Reading a Helical Minibinder Against a VOC Domain-Containing Protein

The target is a VOC domain-containing protein, and the binder is a helical minibinder.

Target sequence: MKTNIQYTFHHFGIPLQDGAQEGVFSASAGMYTTDNPGKFRVQWHRFTDDSPLHPLLKTVPHVAFKVDDLQQAIEGEEVILGPYEPVDDYFVAVINDAGVPIELIQTGLSDEELWARARSGQGSLYRDAQA

Starting binder sequence: HRGRGGEEEEEEEEEEEEEMLKILKKLLKIVNGIKNPRVKLTFIKILKEVFEAFLEEEEGFTPKERKAIEKFLQELDELEKEAEKELRRERRRQ

In silico complex, binder last:
């Protein structure tokens, strides 16, 4: 993590190898997501065999942070997804940090608004999956 | 038993606290299962930063939940020490 960037915890993403095809499906990611509505903001992911996501996202837990400068946060990093803007003023990238996937979010949306979407089952950061 | 408010509120709080303990145990199992010591160390350091920040929040956690987070951080410290030993062994072999 860079010392000149502010990182605010957003959620954990945990890949599961077993289980039912439960939760919100993202066709573009080949991924099912169930949210834990608890205080630690955990998302559980299951992947289809044809998921195009980078292998690290499908095998290693990721941690998501909101950042105040996404472009600087990804500078010099190995980007494994994005950057992309699934909705206006909501930018996402995932980097490989020494074998750990780190999701980075830059948004003008409030934390309350983001977490409300998560609790409603639409708070996945893969919003194109629900369209 | 009956639907008297005091007992129902205590049961809900206990259920939420137990759910948190299950999540913390699962996170520890995930960390312990990481075979690459560099990856394990990176993930542990991130988890410690996140959960230390949770403890800095004065509201939002019961005393039992705060104690569980503190115990979780202690267990992460032990796993960190093990991963650092393993990383030193790898460096000597290379």
């Amino acid at each position: 993590m860079k010392t000149n960037i502010q990182y605010t915890f957003h959620h954990f993403g945990i890949p599961l190898q077993d289980g039912a095809q439960e939760g919100v499906f993202s066709a573009s990611a080949g991924m099912y997501t169930t949210d834990n509505p608890g205080k630690f903001r955990v998302q559980w992911h299951r992947f289809t065999d044809d998921s195009p996501l980078h292998p690290l996202l499908k095998t290693v837990p990721h941690v998501a942070f909101k950042v105040d400068d996404l472009q600087q946060a990804i500078e010099g990093e190995e980007v494994i997804l994005g950057p992309y803007e699934p909705v206006d003023d909501y930018f996402v990238a995932v980097i490989n940090d020494a074998g750990v996937p780190i999701e980075l979010i830059q948004t003008g949306l409030s934390d309350e608004e983001l977490w409300a979407r998560a609790r409603s089952g639409q708070g996945s950061l893969y919003r194109d999956a629900q369209a | 038993h009956r639907g008297r408010g005091g007992e129902e509120e205590e049961e809900e709080e206990e259920e939420e606290e137990e759910e948190m303990l299950k999540i913390l145990k699962k996170l520890l199992k995930i960390v312990n299962g990481i075979k690459n010591p560099r990856v394990k160390l990176t993930f542990i350091k991130i988890l410690k930063e996140v959960f230390e920040a949770f403890l800095e929040e004065e509201e939002g956690f019961t005393p039992k939940e705060r104690k569980a987070i503190e115990k979780f951080l202690q267990e992460l410290d032990e796993l960190e020490k093990e991963a650092e030993k393993e990383l030193r062994r790898e460096r000597r072999r290379q």

Every structure and every change in binding described here comes from computer prediction; nothing was measured in the lab.

1. If I23Q, F43V and F51Y are engineered into this binder together, the target is predicted to find it a looser partner. In the template, the starting binder, Ile23 on helix 1 lightly touches the target's Asn36, Phe40 and Val42. On helix 2, Phe43 rests against Pro61, Val63 and Val100, and Phe51 covers Phe12 and Phe40. The variant's complex is not predicted reliably enough to read new contacts. A likely reason for the loss is that the changes give up nonpolar surface or add polarity where the target is mostly nonpolar. The template stays as it was.

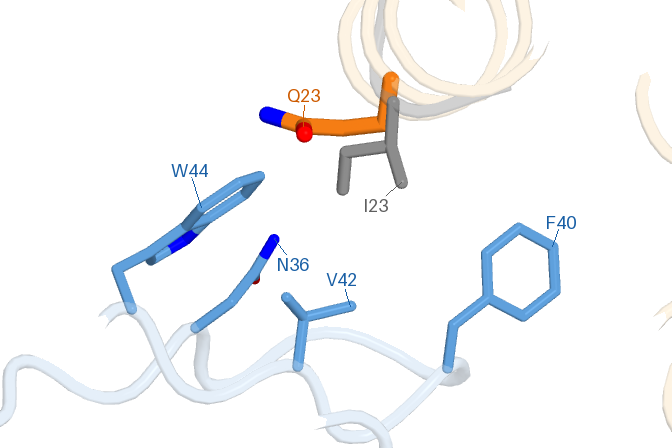
I23Q, with the old side chain in gray, the new one in orange, and target residues Asn36, Phe40, Val42 and Trp44 in blue; the variant is laid onto the earlier design's pose. Here and below, any dashes link polar atoms that lie close in one sampled model; a bond that most other predictions lack is treated as absent in the text.

2. After I23K, K26E and E65D, the binder is predicted to show a loss in affinity relative to the template. Ile23 has the light contacts already described, Lys26 lies along the target's Trp44, and Glu65 on helix 3 forms a salt bridge with the target's Lys39. The modelled pose is again too uncertain to show what replaces them. Lysine at 23 places a charge beside Phe40 and Val42, which may be costly, though the three changes cannot be separated. None is kept.

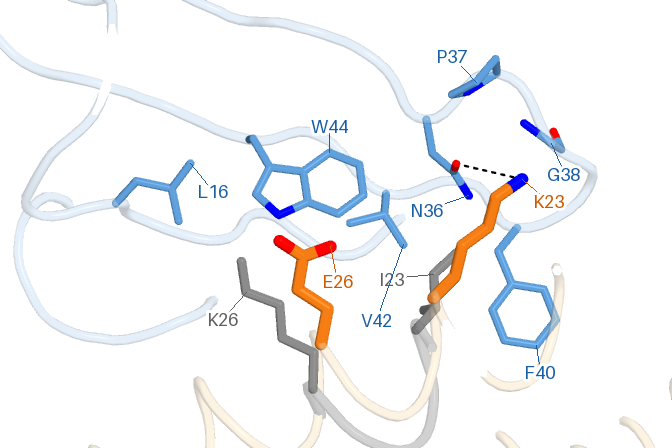
I23K and K26E beside target residues Leu16, Asn36, Pro37, Gly38, Phe40, Val42 and Trp44.

3. The F43V, E49I and I69S mutant is expected to bind the target less avidly than the template. Phe43 loses its ring, Glu49 on helix 2 exchanges a light touch on the target's Met1 for a nonpolar side chain, and Ile69 on helix 3, which covers Phe40, becomes a small polar serine. With no dependable pose, the new contacts are unknown. Reduced nonpolar bulk at 43 and 69 is a reasonable suspect. The template is unchanged.

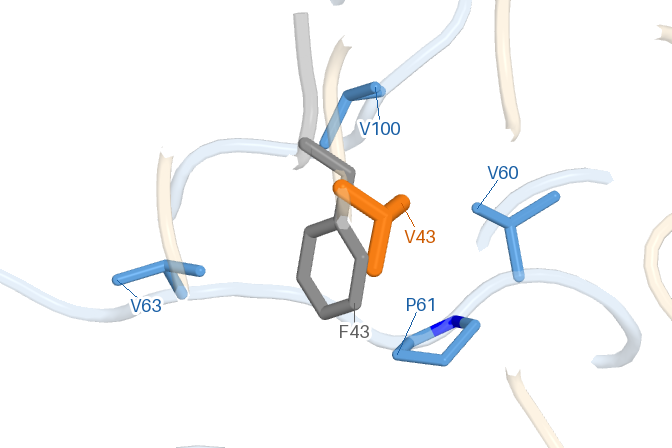
F43V beside target residues Val60, Pro61, Val63 and Val100.

4. In simulations of the complex with the target, the variant with I23S, F43V and F61I is predicted to bind less favorably than the template. Phe61, in the loop before helix 3, lies over the target's Lys39 and Phe40, while Ile23 and Phe43 hold the places already described. The modelling does not settle on a trustworthy pose for the variant. All three new side chains are smaller than the old ones, so the interface may lose buried surface. The starting binder remains the template.

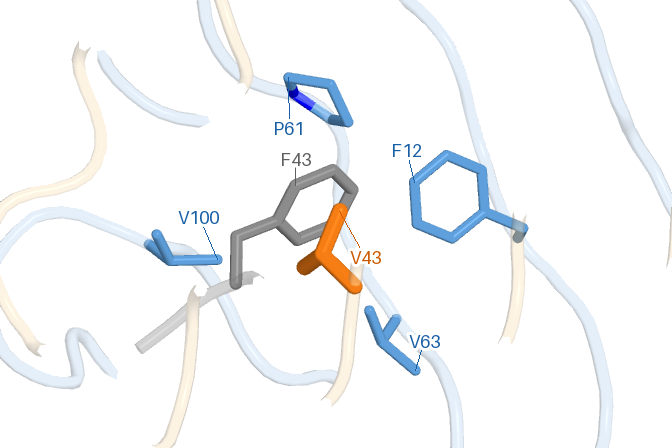
F43V beside target residues Phe12, Pro61, Val63 and Val100.

5. What I30H, T42N and E49F do together, basically, is boost predicted binding by a large margin. Ile30 on helix 1 contacts Ile14 and Pro61; His30 keeps Pro61 and takes up Val60 instead of Ile14. Thr42 only rests on Val100, whereas Asn42 keeps that contact and its side chain hydrogen-bonds to the backbone of Asp97. Glu49 barely reaches Met1, but Phe49 covers Met1, Tyr7 and Phe65. Leu27 also gains Phe12, and Phe43 gains Val60. The large aromatic surface at 49 probably helps, but the gain belongs to the set. All three changes are carried forward in a new template.

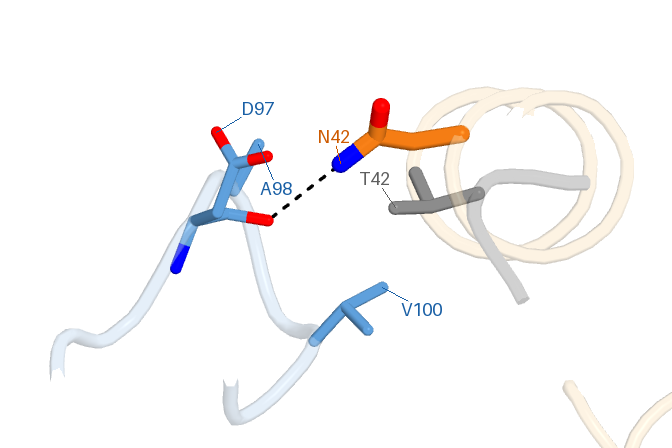
T42N beside target residues Asp97, Ala98 and Val100.

6. In comparison to the template, the binder carrying L27E, F61L and E65D shows a large predicted loss of affinity for the target. Leu27 on helix 1 sits on Phe12 and Pro61, Phe61 covers Lys39 and Phe40, and Glu65 pairs with Lys39. The variant's pose is not reliable, so its own contacts cannot be described. Glutamate at 27 puts a negative charge against a nonpolar patch, a plausible contributor. The template from design 5 stands.

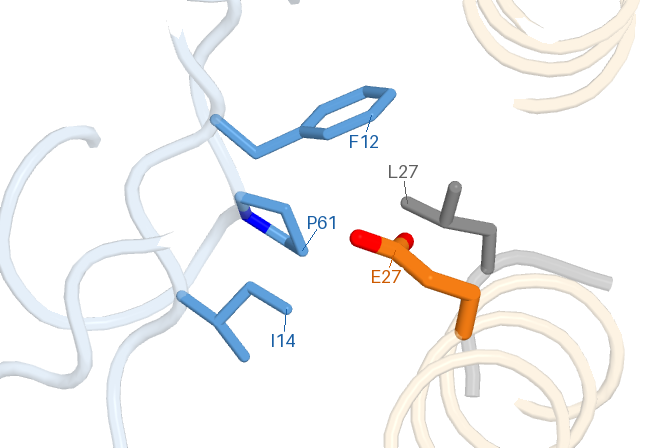
L27E beside target residues Phe12, Ile14 and Pro61.

7. If I23T, H30I and I46T are engineered into this binder, the target is predicted to find it a much looser partner. Ile23 now covers Phe40, Val42 and Trp44; Thr23 gives these up for a hydrogen bond to Asn36. Ile30 returns to Ile14 and Pro61, losing Val60. On helix 2, Ile46 touches Val63, Phe65, Val100 and Ile102, but Thr46 keeps only the first two. Elsewhere, Lys26 loses Ile14, Leu27 loses Phe12 and Phe43 loses Val60. The polar threonines probably cover the nonpolar strands less well. The template does not change.

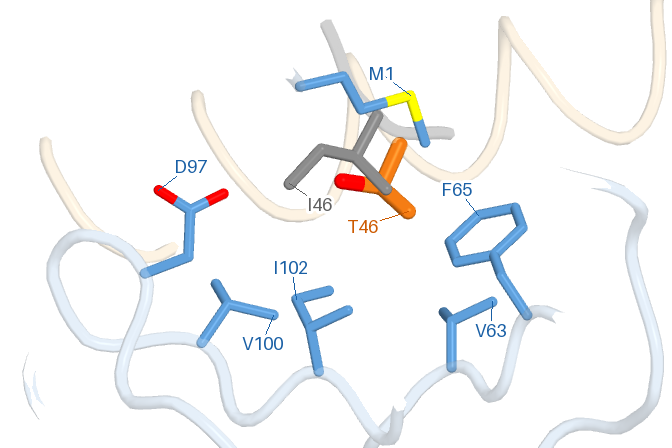
I46T beside target residues Met1, Val63, Phe65, Asp97, Val100 and Ile102.

8. After N42Y, F54Y and I69E, the binder is predicted to show a large loss in affinity relative to the template. Tyr42 still hydrogen-bonds to Asp97 and touches Asp97, Ala98 and Val100. Phe54 on helix 2 covers Phe9 and Phe40; Tyr54 keeps Phe9, adds Thr8 and a hydrogen bond to the backbone of Tyr7, but loses Phe40. Glu69 makes no steady contact where Ile69 met Phe40. A new salt bridge from Glu16 to Lys39 does not offset this. Poorer cover over Phe40 may be part of the cause. The template is retained.

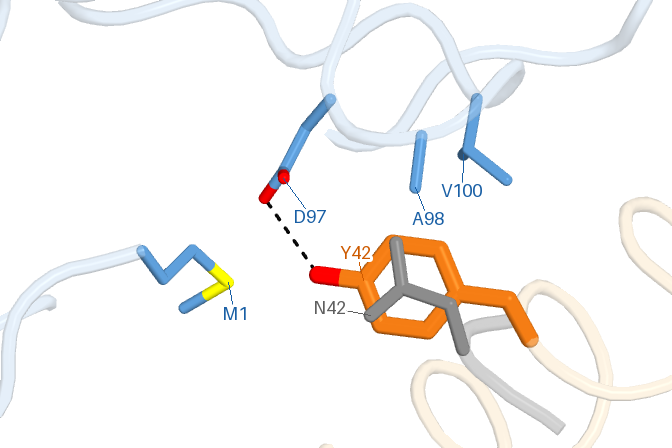
N42Y beside target residues Met1, Asp97, Ala98 and Val100.

9. The E16F, F43L and L47S mutant is expected to bind the target less avidly than the template. On helix 1, Glu16 only brushes Lys39, while Phe16 lies on Gly38 and Lys39. On helix 2, Leu43 keeps Val100 and gains Pro61 but loses Val60, and Ser47 keeps a faint touch on Phe12 without Leu47's light contact to Val63. His30 shifts from Val60 to Ile14. The smaller side chains at 43 and 47 may fill the site less completely. No change is kept.

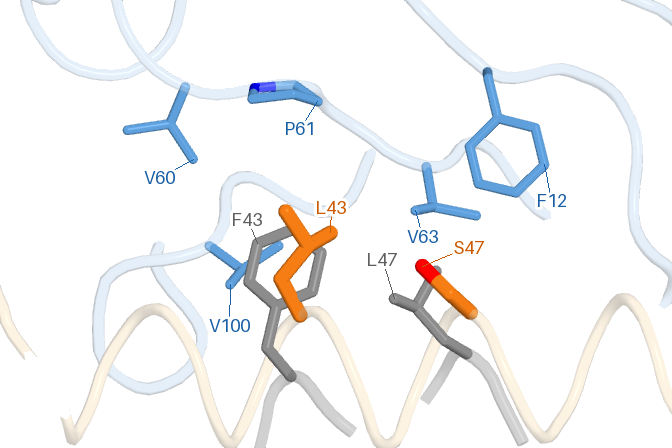
F43L and L47S beside target residues Phe12, Val60, Pro61, Val63 and Val100.

10. In simulations of the complex with the target, the variant with M20Y, N42W and G60Y is predicted to bind less favorably than the template. Tyr20 on helix 1 still covers Phe40, as Met20 does. Trp42 keeps the hydrogen bond to the backbone of Asp97 and the contact with Val100, and adds packing on Asp97. In the loop, Tyr60 preserves the hydrogen bond from its own backbone to Lys39 and also leans on that lysine. Lys26 loses Ile14 and Phe43 loses Val60, but these small shifts do not clearly explain the result. The template stays.

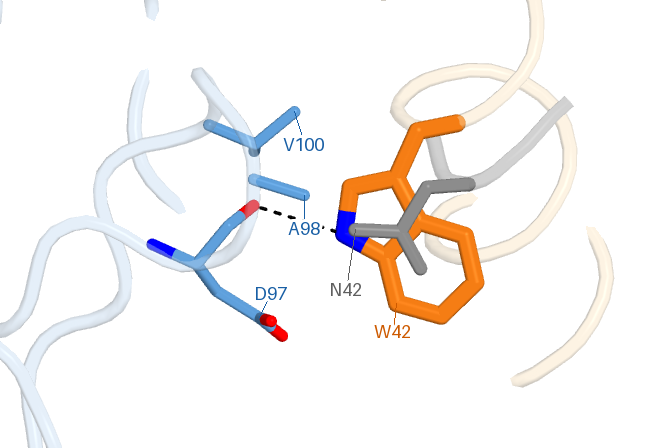
N42W beside target residues Asp97, Ala98 and Val100.

11. What I46V, L47F and F49H do, basically, is leave predicted binding about as it was. Val46 keeps Val63 and Ile102 but drops Phe65 and Val100. Phe47 makes firmer contact with Phe12 and Val63 than Leu47 does. His49 keeps Phe65 but gives up Met1 and Tyr7, and Asn42 moves its hydrogen bond from the backbone of Asp97 to that of Ala98. The larger ring at 47 may compensate for surface lost at 46 and 49. With no clear gain, the template is kept.

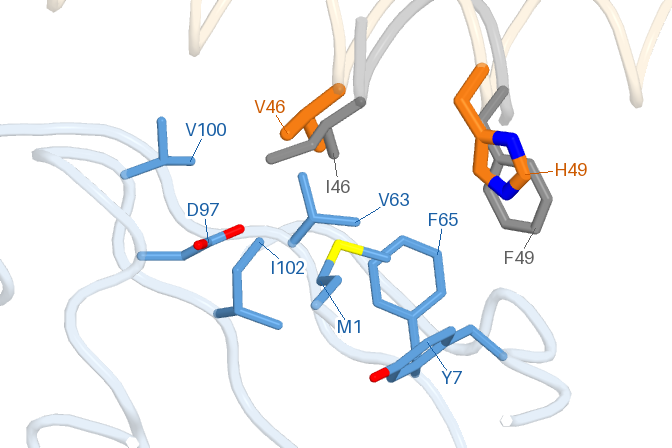
I46V and F49H beside target residues Met1, Tyr7, Val63, Phe65, Asp97, Val100 and Ile102.

12. In comparison to the template, the binder carrying E19N, E57Q and A68V shows a predicted gain in affinity for the target. Glu19 on helix 1 barely touches Asn36 and Trp44, whereas Asn19 hydrogen-bonds to Asn36. Position 57 in the loop and position 68 on helix 3 make no steady target contact before or after. Glu16 gains a hydrogen bond to the backbone of Lys39, while Lys26 loses Ile14. The new polar pairing at 19 is a reasonable explanation, though not an isolated one. All three changes join the earlier ones in a new template.

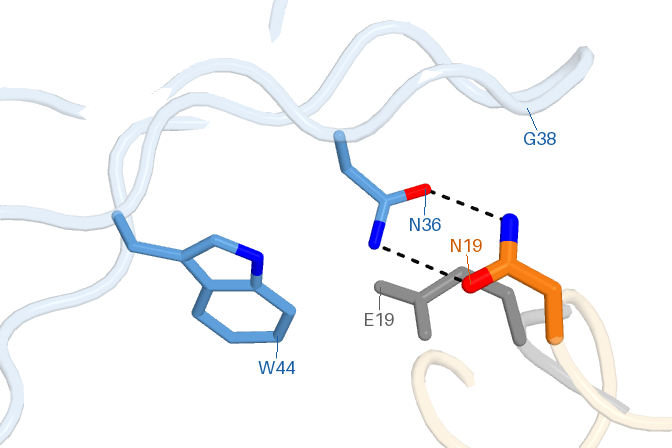
E19N beside target residues Asn36, Gly38 and Trp44.

13. If E16D, L27F and V39A are engineered into this binder, the target is predicted to find it a looser partner. Glu16 touches Gly38 and Lys39 and hydrogen-bonds to the lysine's backbone; Asp16 makes no steady contact. Phe27 keeps Phe12 and Pro61 and adds Ile14. Val39, at the start of helix 2, rests on Gly99, but Ala39 only grazes Ala98. The shorter side chains at 16 and 39 may simply fail to reach. The template from design 12 remains.

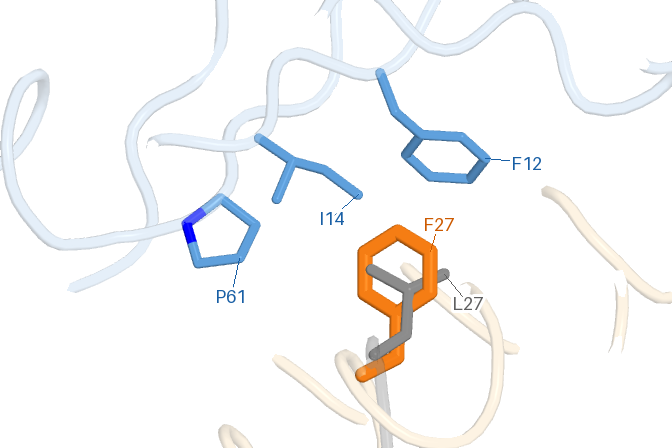
L27F beside target residues Phe12, Ile14 and Pro61.

14. After E16Y, F49I and F51V, the binder is predicted to show a large loss in affinity relative to the template. Tyr16 keeps Gly38 and the hydrogen bond to the backbone of Lys39 but no longer packs against that lysine. Ile49 loses all of Phe49's contacts with Met1, Tyr7 and Phe65, and Val51 keeps Phe40 but loses Phe12. Replacing two aromatic rings with smaller side chains probably uncovers nonpolar surface. None of the changes is carried forward.

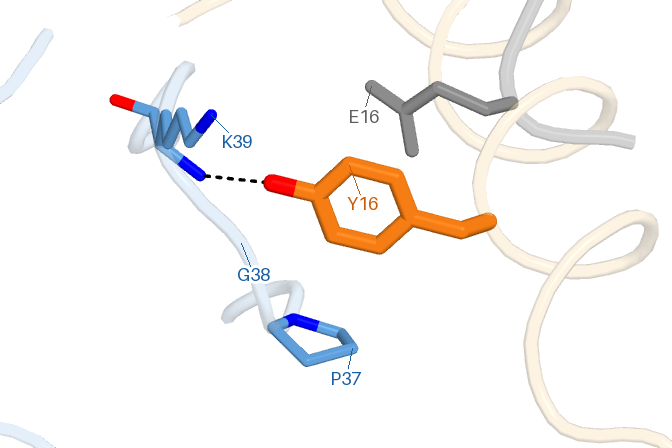
E16Y beside target residues Pro37, Gly38 and Lys39.

15. The E14K, K26V and E65Q mutant should, by prediction, bind the target about as the template does. Position 14 on helix 1 has no steady contact with either residue. Val26 keeps Trp44 and adds Ile14. Gln65 replaces the salt bridge to Lys39 with a hydrogen bond. Valine's nonpolar character suits Ile14 and Trp44, which may balance the lost charge pairing. The template is unchanged.

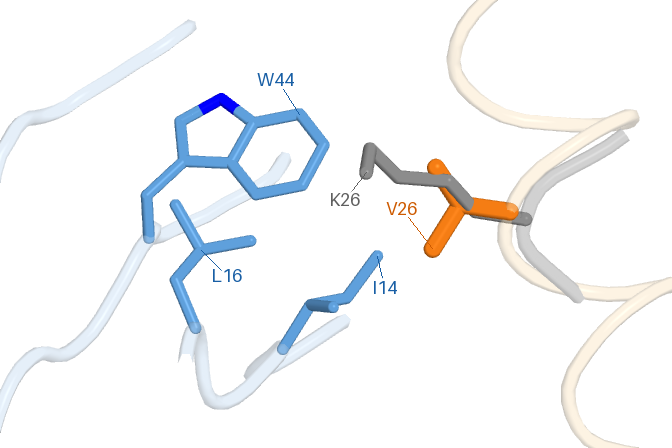
K26V beside target residues Ile14, Leu16 and Trp44.

16. In simulations of the complex with the target, the variant with R38K, G60F and E65Q is predicted to bind about as favorably as the template. Position 38 on helix 2 touches nothing steadily before or after. Phe60 keeps the hydrogen bond from its backbone to Lys39 and adds packing on that residue. Gln65 again hydrogen-bonds to Lys39 in place of the salt bridge. A polar partner for the lysine is preserved, which may be why little changes. The template stands.

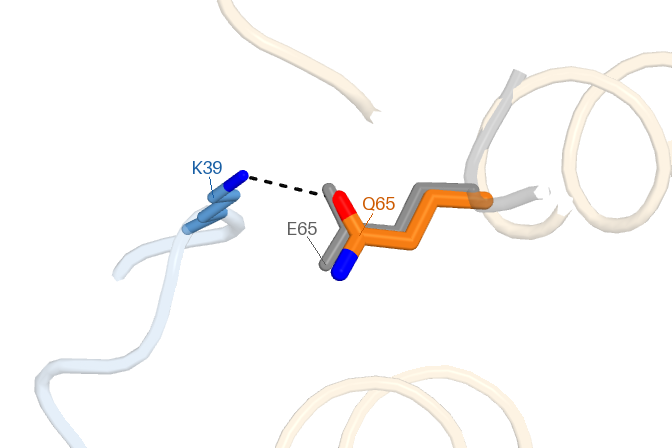
E65Q beside the target's Lys39.

The best design overall is therefore the one from design 12, carrying I30H, T42N, E49F, E19N, E57Q and A68V. Its predicted binding is far better than that of the starting binder.

Final binder sequence: HRGRGGEEEEEEEEEEEENMLKILKKLLKHVNGIKNPRVKLNFIKILKFVFEAFLEQEEGFTPKERKVIEKFLQELDELEKEAEKELRRERRRQ

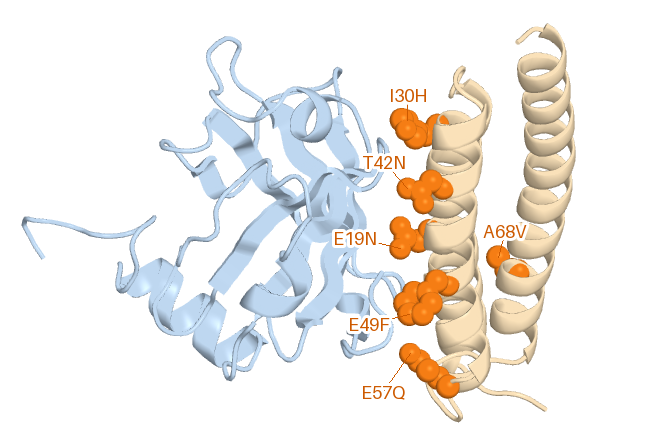
The whole final complex, with the target in pale blue, the binder in pale orange, and the side chains that differ from the start as orange spheres.

What the predictions favor for this target is a broad nonpolar face with a few polar contacts at its edges. Along helix 2, Phe43, Ile46, Phe49, Phe51 and Phe54 cover the target's nonpolar strands. Smaller residues at 43 appear only in designs that are predicted to lose, and so does isoleucine at 49, though histidine there is tolerated in one combination. Valine at 46 is also tolerated in that set, while threonine appears in one with a much poorer prediction. On helix 1, Ile23 and Leu27 call for nonpolar side chains: every polar replacement tried there sits in a losing design, though never alone. Position 26 accepts lysine or valine near Trp44.

At the edges, asparagine at 19 and 42 offers hydrogen bonds to Asn36 and the backbone of Asp97; bulkier aromatics at 42 fare worse in their sets. Glutamate at 16 appears to suit Lys39 better than the aromatic or shorter acidic replacements tried. At 65, glutamate or glutamine can serve Lys39, whereas both designs with aspartate lose. Phe61 and Ile69 are best left nonpolar and full-sized over Phe40. Most changes were tested in groups, so these are preferences to test, not settled rules.